# Covering an acyltransferase's exposed strands with a minibinder

How do you cover a protein surface that is oily in the middle and charged around the rim? This site offered a tryptophan, a phenylalanine and several isoleucines, bordered by arginines, lysines and a strand edge with backbone groups free to hydrogen-bond. A binder had to shield the hydrocarbon without leaving polar atoms stranded.

The target was an acyltransferase from Morganellaceae, possibly a single domain of it: MYFLKIFRTLFSFLSTLFYTVIFFPRIKINPLRSRFIGTVSIQRGQLCIGNGFIGRSGLFINIDSGIARIGNKVFINRNTSINCRQCVDIGNNTIIGENVKIYDHDHDYKAGYPKLRDQFITMPVTIGNNVWIGSNVTILKGVNIGSGSIISAGSVVFNDVPDNTIFIQKKDNQFINIYEK

The starting design was a 93-residue minibinder: EKTAIEAFFSLAAAVGKENKERYQEFADTLARIIGDSDSNEEFMEAISEFLEDLDDSEQDDFEEYFVEVMGEDLPELAKEHGVDIKFLIEDEN

Predicted starting complex, target first:
Amino acid sequence: MYFLKIFRTLFSFLSTLFYTVIFFPRIKINPLRSRFIGTVSIQRGQLCIGNGFIGRSGLFINIDSGIARIGNKVFINRNTSINCRQCVDIGNNTIIGENVKIYDHDHDYKAGYPKLRDQFITMPVTIGNNVWIGSNVTILKGVNIGSGSIISAGSVVFNDVPDNTIFIQKKDNQFINIYEK
Amino acid sequence: EKTAIEAFFSLAAAVGKENKERYQEFADTLARIIGDSDSNEEFMEAISEFLEDLDDSEQDDFEEYFVEVMGEDLPELAKEHGVDIKFLIEDEN
Repeated sequence: MYFLKIFRTLFSFLSTLFYTVIFFPRIKINPLRSRFIGTVSIQRGQLCIGNGFIGRSGLFINIDSGIARIGNKVFINRNTSINCRQCVDIGNNTIIGENVKIYDHDHDYKAGYPKLRDQFITMPVTIGNNVWIGSNVTILKGVNIGSGSIISAGSVVFNDVPDNTIFIQKKDNQFINIYEK
Repeated sequence: EKTAIEAFFSLAAAVGKENKERYQEFADTLARIIGDSDSNEEFMEAISEFLEDLDDSEQDDFEEYFVEVMGEDLPELAKEHGVDIKFLIEDEN
């Protein structure tokens, strides 16, 4: 058990150092104080990560353009992705669960079918300080999650969440009777 | 003074103590962290350290516990335990 934890720490340091070198100077991180296991892809833009960051295995940070900022002492659990085309800000001490998907963009539905795949609408995503994002949450473009808030697992967040709030998303089955008047 | 985070995990601790023995261990850990923390930042740091030390099986168990807590009627549970916290409840569309 201790042996596996030591290897995990060493591997995440090497992983972090690897991406910092490959994308220099687009990644601003101190590999001695912040580390992750995963994949970073930057086409155009920057990734800024504070100190004390821990990214567990399967983390995927994809920056097509713009900037993603991750604060100090952020913890991101397994298989979570950040998909940035303009701006994604994550505040200090925030904890993000497993299999979370963050998007600051969507396809431009007004462009029609042929252009839909090549055109995007972007709106910044801001996650405050001391936020807890449950597992399997999807955060959509333009969402601002206030500091001190909790996002219930399995939510699809498309509206702002105030500070110091527990966000709960209810899911109801709807049965539409085709013979109903 | 206490945030939605600390209030939520106070409820989680209460739920854990009333349920499975494994959840009682998580509840005790959460209660200790709540009691030892003087700020939201200290609480989040302590929780992050706790999560970092979990192996994959323990992580799965903690996730199950968290899902069970979120499956409770949290506004009613908060009222029962005298926890003052703000909720935002939305439909998924």

Every structure and every effect on binding here was computed, not measured.

At the start, the binder's helices 1, 3 and 4 surrounded target W132, and its terminal strand paired with the target's from I166 to K170. A script chose the substitutions, which were always made in the binder. Each trial was compared with the baseline, the best design up to that point.

## Helix 3 and the loop beyond it

Trial 1 combined L51→I, E63→R and E90→R, and predicted affinity fell steeply. Binder L51 had rested against target F75 and W132, E63 had hydrogen-bonded to target S135, and E90 had paired with the target's strand. The variant could not be placed reliably, so neither the altered branching nor the charge reversals could be singled out.

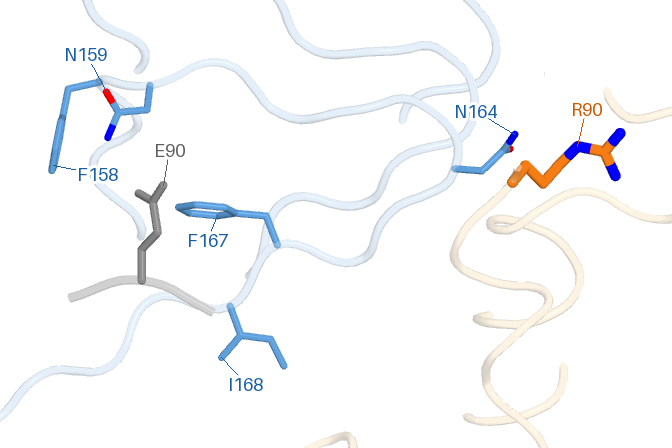
E90→R near target F167 and I168, with the variant laid onto the earlier pose; in close-ups, old side chains are gray, new ones orange and target residues blue. Here and below, any dashes link polar atoms that lie close in one sampled model; the text goes by what most predictions agree on, which may be fewer bonds.

With L51→A, E52→Q and L54→F in trial 2, the modelled interaction got weaker. Alanine hardly reached target F75 and lost W132, while Q52 gave up the salt bridge to target R35 and a backbone hydrogen bond to target R8. F54 gained a backbone bond to target R56, apparently too little compensation for the uncovered aromatic surface.

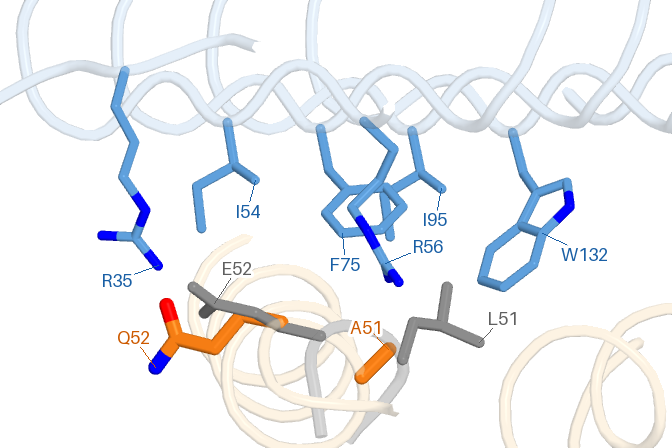
E52→Q and L51→A among target R35, I54, F75 and W132.

Trial 3, L54→Q, Q59→D and D91→N, was far inferior by the score. Binder Q59 had hydrogen-bonded to target N77, L54 had only grazed the target, and D91 had sat near the like-charged target D172. Neutralizing that charge might have seemed harmless, but no dependable complex emerged to show what had changed.

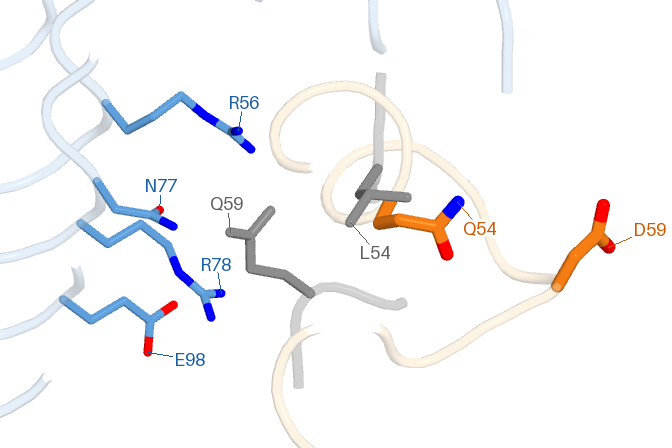
Q59→D and L54→Q near target R56, N77 and R78, with the variant laid onto the earlier pose.

In trial 4, I47→L, E52→P and L54→M were expected to hurt badly. Binder I47 had covered target I95 and W132, and E52 had touched target I54. The new binding position was uncertain. Proline lacks the backbone NH that a helix uses, so it may have distorted helix 3.

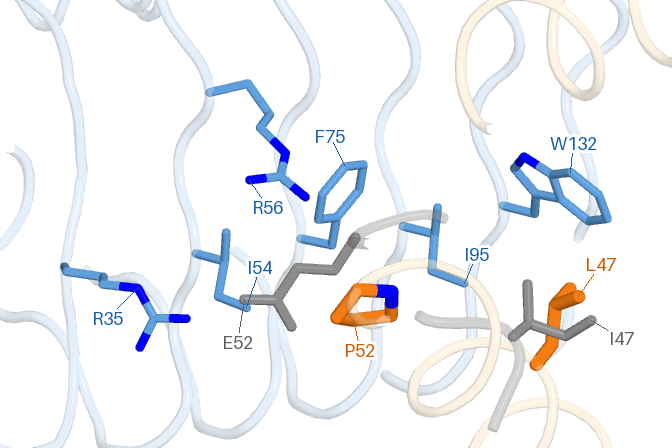
E52→P and I47→L near target R35, I54, I95 and W132.

## Helices 4 and 1

Trial 5 brought Q59→L, E63→D and E90→Q, and predicted affinity rose. Binder L59 traded the hydrogen bond to target N77 for contact with target R56, whose long hydrocarbon stem can suit a leucine. D63 kept the bond to target S135 despite nearing the acidic target E98, and Q90 preserved the strand pairing without a charge. Elsewhere, binder M44 reached target W132, while E52 lost its salt bridge. The credit could not be divided, and all three substitutions entered the baseline.

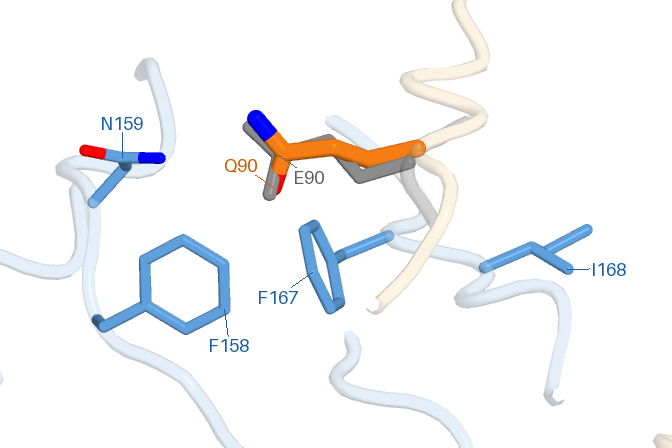
E90→Q beside target F158, N159, F167 and I168.

A4→S, L51→F and F66→T made the modelled interaction weaker in trial 6. Serine added hydrogen bonds to the target backbone at G148 and T165. But F51, although larger than leucine, lost target W132, and T66 kept that tryptophan while letting go of target G134 and A153. The new polar bonds seemingly did not make up for the poorer fit.

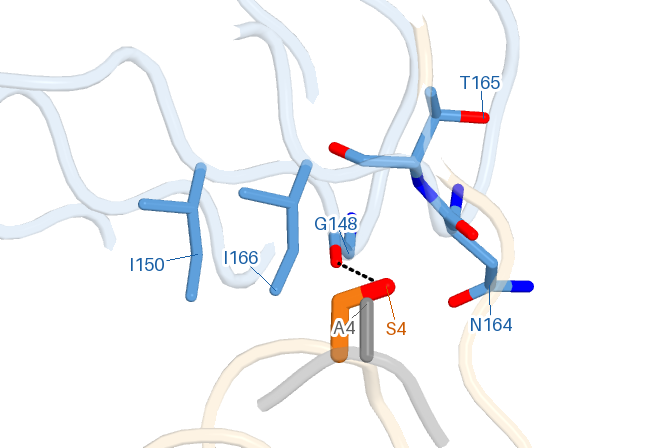
A4→S among target G148, I150, N164 and T165.

Trial 7 tested T3→W, F8→L and I47→P, and predicted affinity was much lower. Binder T3 had scarcely met the target, whereas F8 had covered target I150 and I166, and I47 had lain on target I95 and W132. No trustworthy arrangement was found. A proline within helix 3 was again a plausible culprit, though not an isolated one.

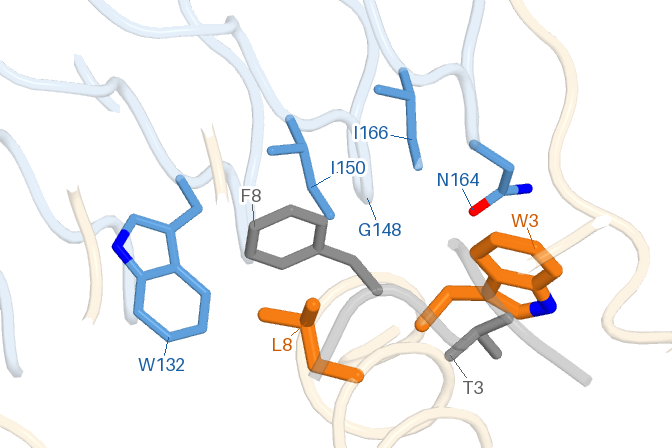
F8→L and T3→W near target W132, I150, N164 and I166.

For trial 8, the substitutions were L51→K, L54→I and M70→W, and they were expected to hurt severely. Binder L54 had made a backbone bond to target R56, and M70 had touched target S152. The variant's placement was unresolved, but a lysine where L51 had met target F75, I95 and W132 would probably have paid heavily to shed its water.

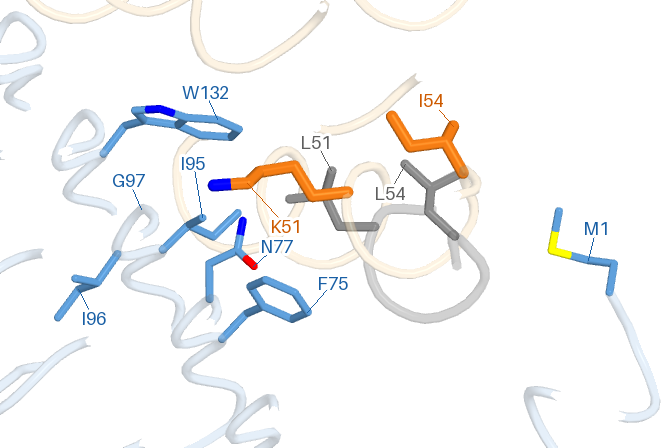
L51→K and L54→I near target F75, I95 and W132, with the variant laid onto the earlier pose.

## The paired strands and their surroundings

Trial 9, with F8→L, K86→I and I89→S, came out far inferior by the score. Leucine retained target I150 but no longer reached I166. Binder position 86 lost both its contact with target T165 and its backbone pairing with I166, while position 89 stayed marginal. Together, these changes suggested that the start of the strand pairing had loosened.

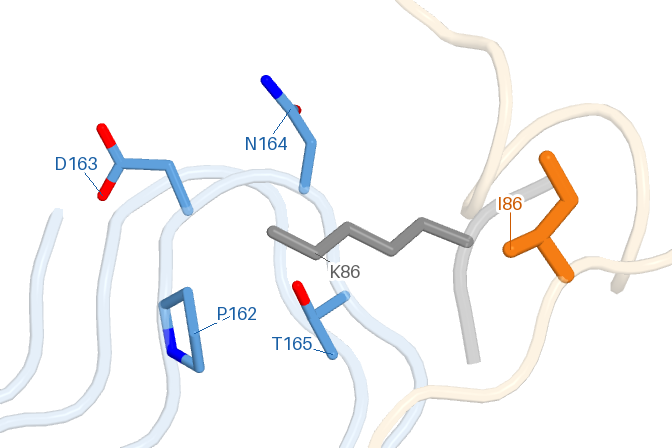
K86→I beside target P162, D163, N164 and T165.

The modelled interaction got much weaker in trial 10, under N40→S, L51→F and L54→E. The shorter serine drew away from target N130, and E54 lost the backbone bond to target R56. Once more F51 missed target W132, and binder I47 lost it too. A rigid ring seemed a poor replacement for leucine in this hydrophobic patch.

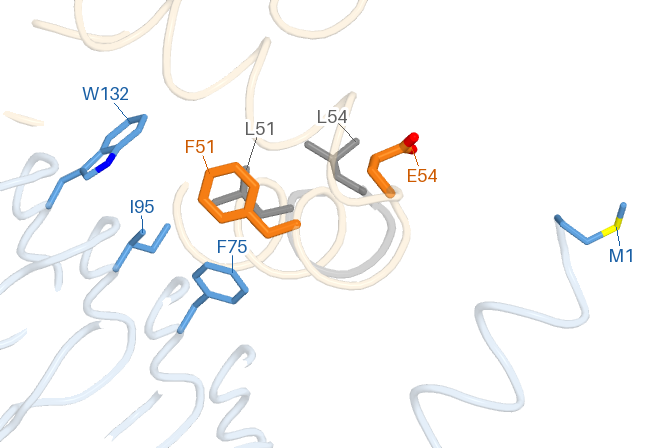
L51→F and L54→E near target M1, F75, I95 and W132.

Trial 11 introduced E52→S, M70→Y and Q90→H, and predicted affinity dropped sharply. Serine lost the backbone bond to target R8, and tyrosine found no lasting partner where methionine had touched target S152. H90 remained paired with target K170 but released F167 and I168, and binder E92 lost its salt bridge to target K171. The strand appeared to be peeling away.

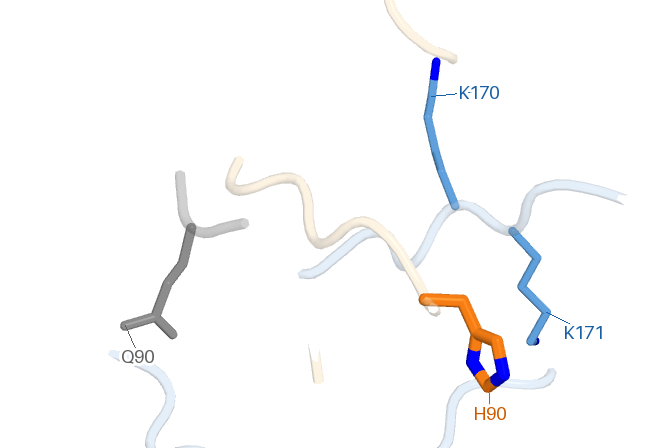
Q90→H near target K170 and K171, with the old binder laid onto the new pose.

F66→M, L88→A and E92→V, in trial 12, were expected to help. Methionine stayed on target W132, though it lost G134 and A153. Alanine kept the backbone bonds to target I166 and I168, along with the contact with F167. Valine gave up the salt bridge but lay against target K171 and extended the backbone pairing to D172. Its β-branched side chain favors strands, which offered one explanation for the gain. This variant became the baseline.

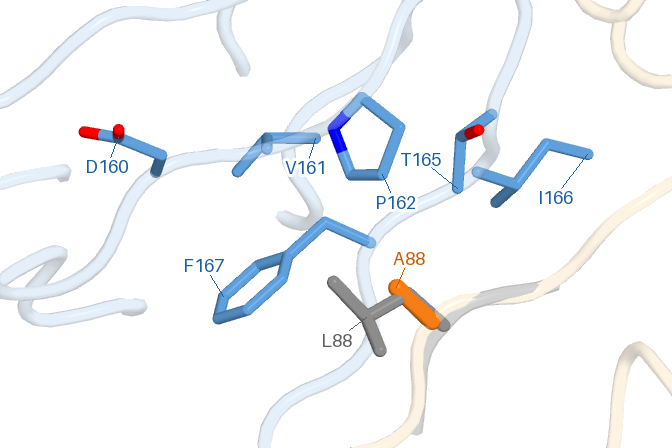
L88→A beside target P162, T165, I166 and F167.

## Helix 1 at target G148 and I150

In trial 13, I5→Q, G71→E and A88→L gave lower predicted affinity. Glutamine kept isoleucine's contacts with target G148 and I150 and added hydrogen bonds to the target backbone at N130, G148 and S149. Position 71 stayed clear of the target, and the restored leucine made the same contacts as alanine. Binder M44 lost target N93, among other small shifts, but the contacts gave no clear explanation.

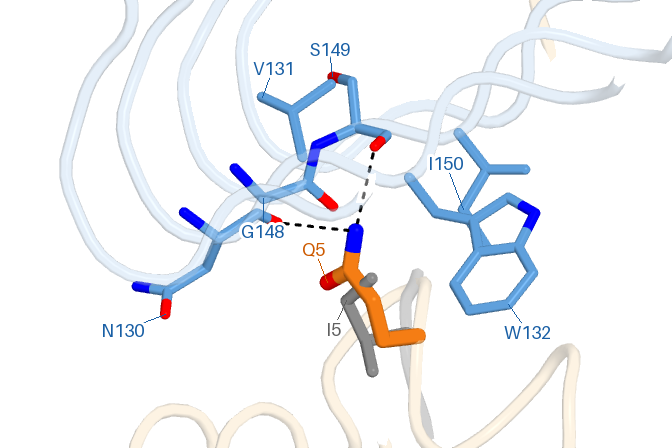
I5→Q among target N130, G148, S149 and I150.

Trial 14 joined A4→D, I5→Q and E41→Q, and was inferior by the score. Aspartate lost alanine's close fit against target N164 and T165, including a backbone hydrogen bond, and Q41 slipped away from target N130. Q5 again bonded to the target backbone. Position 4 may have been too confined for a carboxylate.

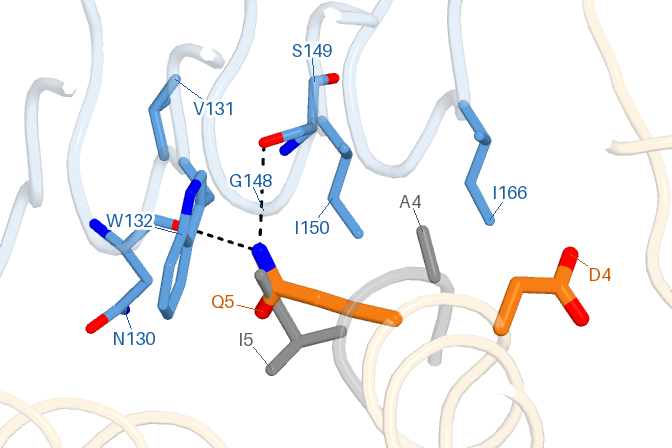
I5→Q and A4→D near target N130, S149, I150 and I166.

With I5→Q, F8→Y and D55→S, trial 15 also weakened the modelled interaction. Tyrosine reached target I166 as well as I150, serine lost aspartate's contact with target M1, and Q5 repeated its hydrogen bonds. Glutamine had now appeared in three inferior designs, never alone. Perhaps its bonds did not repay the cost of burying an amide.

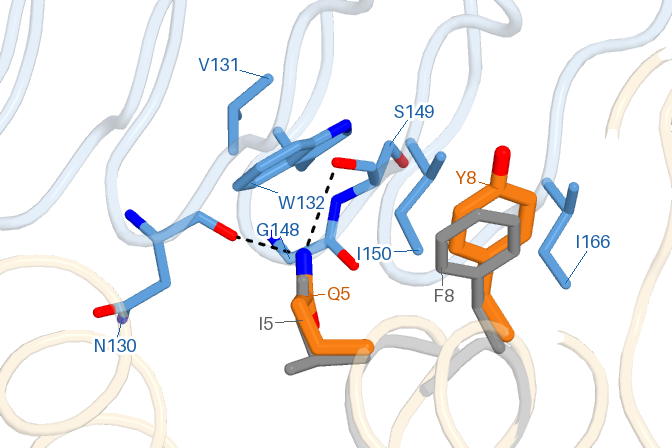
I5→Q and F8→Y near target G148, S149, I150 and I166.

## Helix 4 and the target's arginines

Trial 16 made L54→Q, L59→A and D91→R, and predicted affinity was essentially unchanged. Alanine lost leucine's contacts with target R56 and R78, while Q54 added a backbone bond to target R8. R91 touched target K170, exchanging one like-charged neighbor for another. Gains and losses may have cancelled, and the baseline stood.

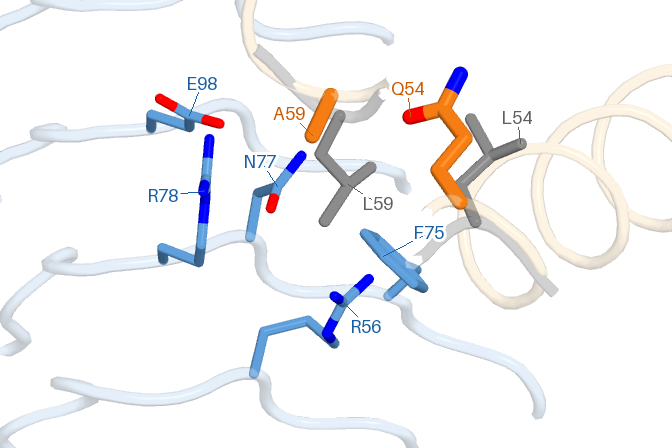
L59→A and L54→Q near target R56, N77 and R78.

T3→S, L59→T and D91→K left trial 17 about level by the score, and were not kept. Serine remained as peripheral as threonine, T59 held target R78 but not R56, and K91 merely brushed target K170 and D172. Neither leucine at 59 nor a negative charge at 91 appeared essential.

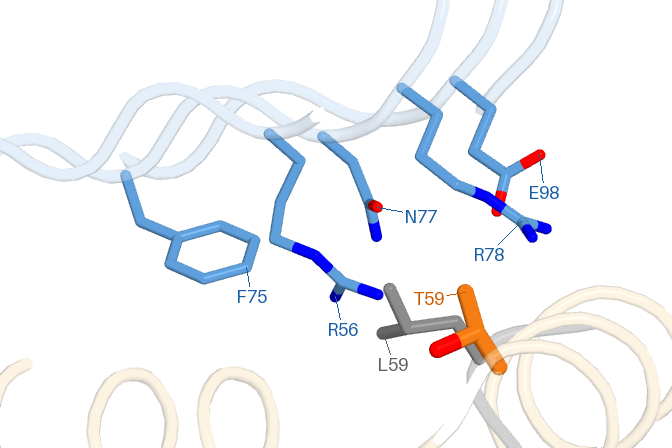
L59→T near target R56, N77, R78 and E98.

## The whole interface

The best design came from trial 12 and carried Q59→L, E63→D, F66→M, L88→A, E90→Q and E92→V. Its interface was modelled with confidence, and its predicted affinity was far higher than at the start.

Its sequence was: EKTAIEAFFSLAAAVGKENKERYQEFADTLARIIGDSDSNEEFMEAISEFLEDLDDSELDDFDEYMVEVMGEDLPELAKEHGVDIKFAIQDVN

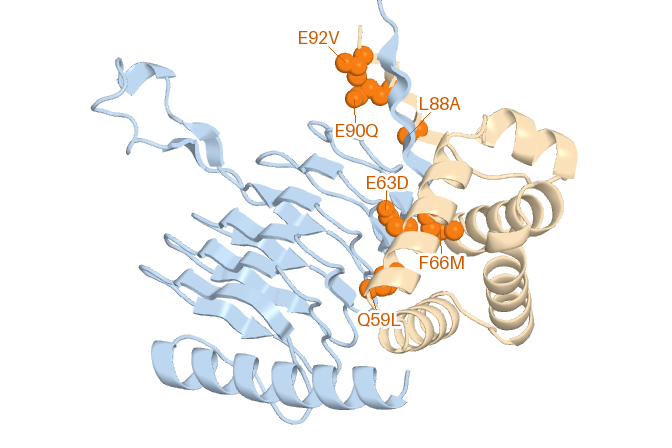
The final complex, with the target pale blue, the binder pale orange and side chains that differ from the start as orange spheres.

What did this target want? Since substitutions always came in groups, each preference was an inference. The predictions favored hydrophobic cover around target W132, from binder F9, M44, I47, L51, F62 and M66. Every design that replaced L51 did worse, whether with a smaller, β-branched, aromatic or charged side chain. On helix 1, they favored a small A4 beside target N164, and nonpolar I5 and F8 over target I150.

They also favored continuous backbone pairing with target I166 through D172, with binder K86 retained, a neutral glutamine at 90 and a strand-forming valine at 92. Alanine sufficed at 88. At the rim, binder acids D53, E45, D56 and D60 met target K5, K73, R56 and R78, while binder positions 59 and 91 tolerated some variety.

The predictions argued against proline in helix 3, large aromatics at binder position 70, and trading a snug nonpolar fit for extra side-chain hydrogen bonds.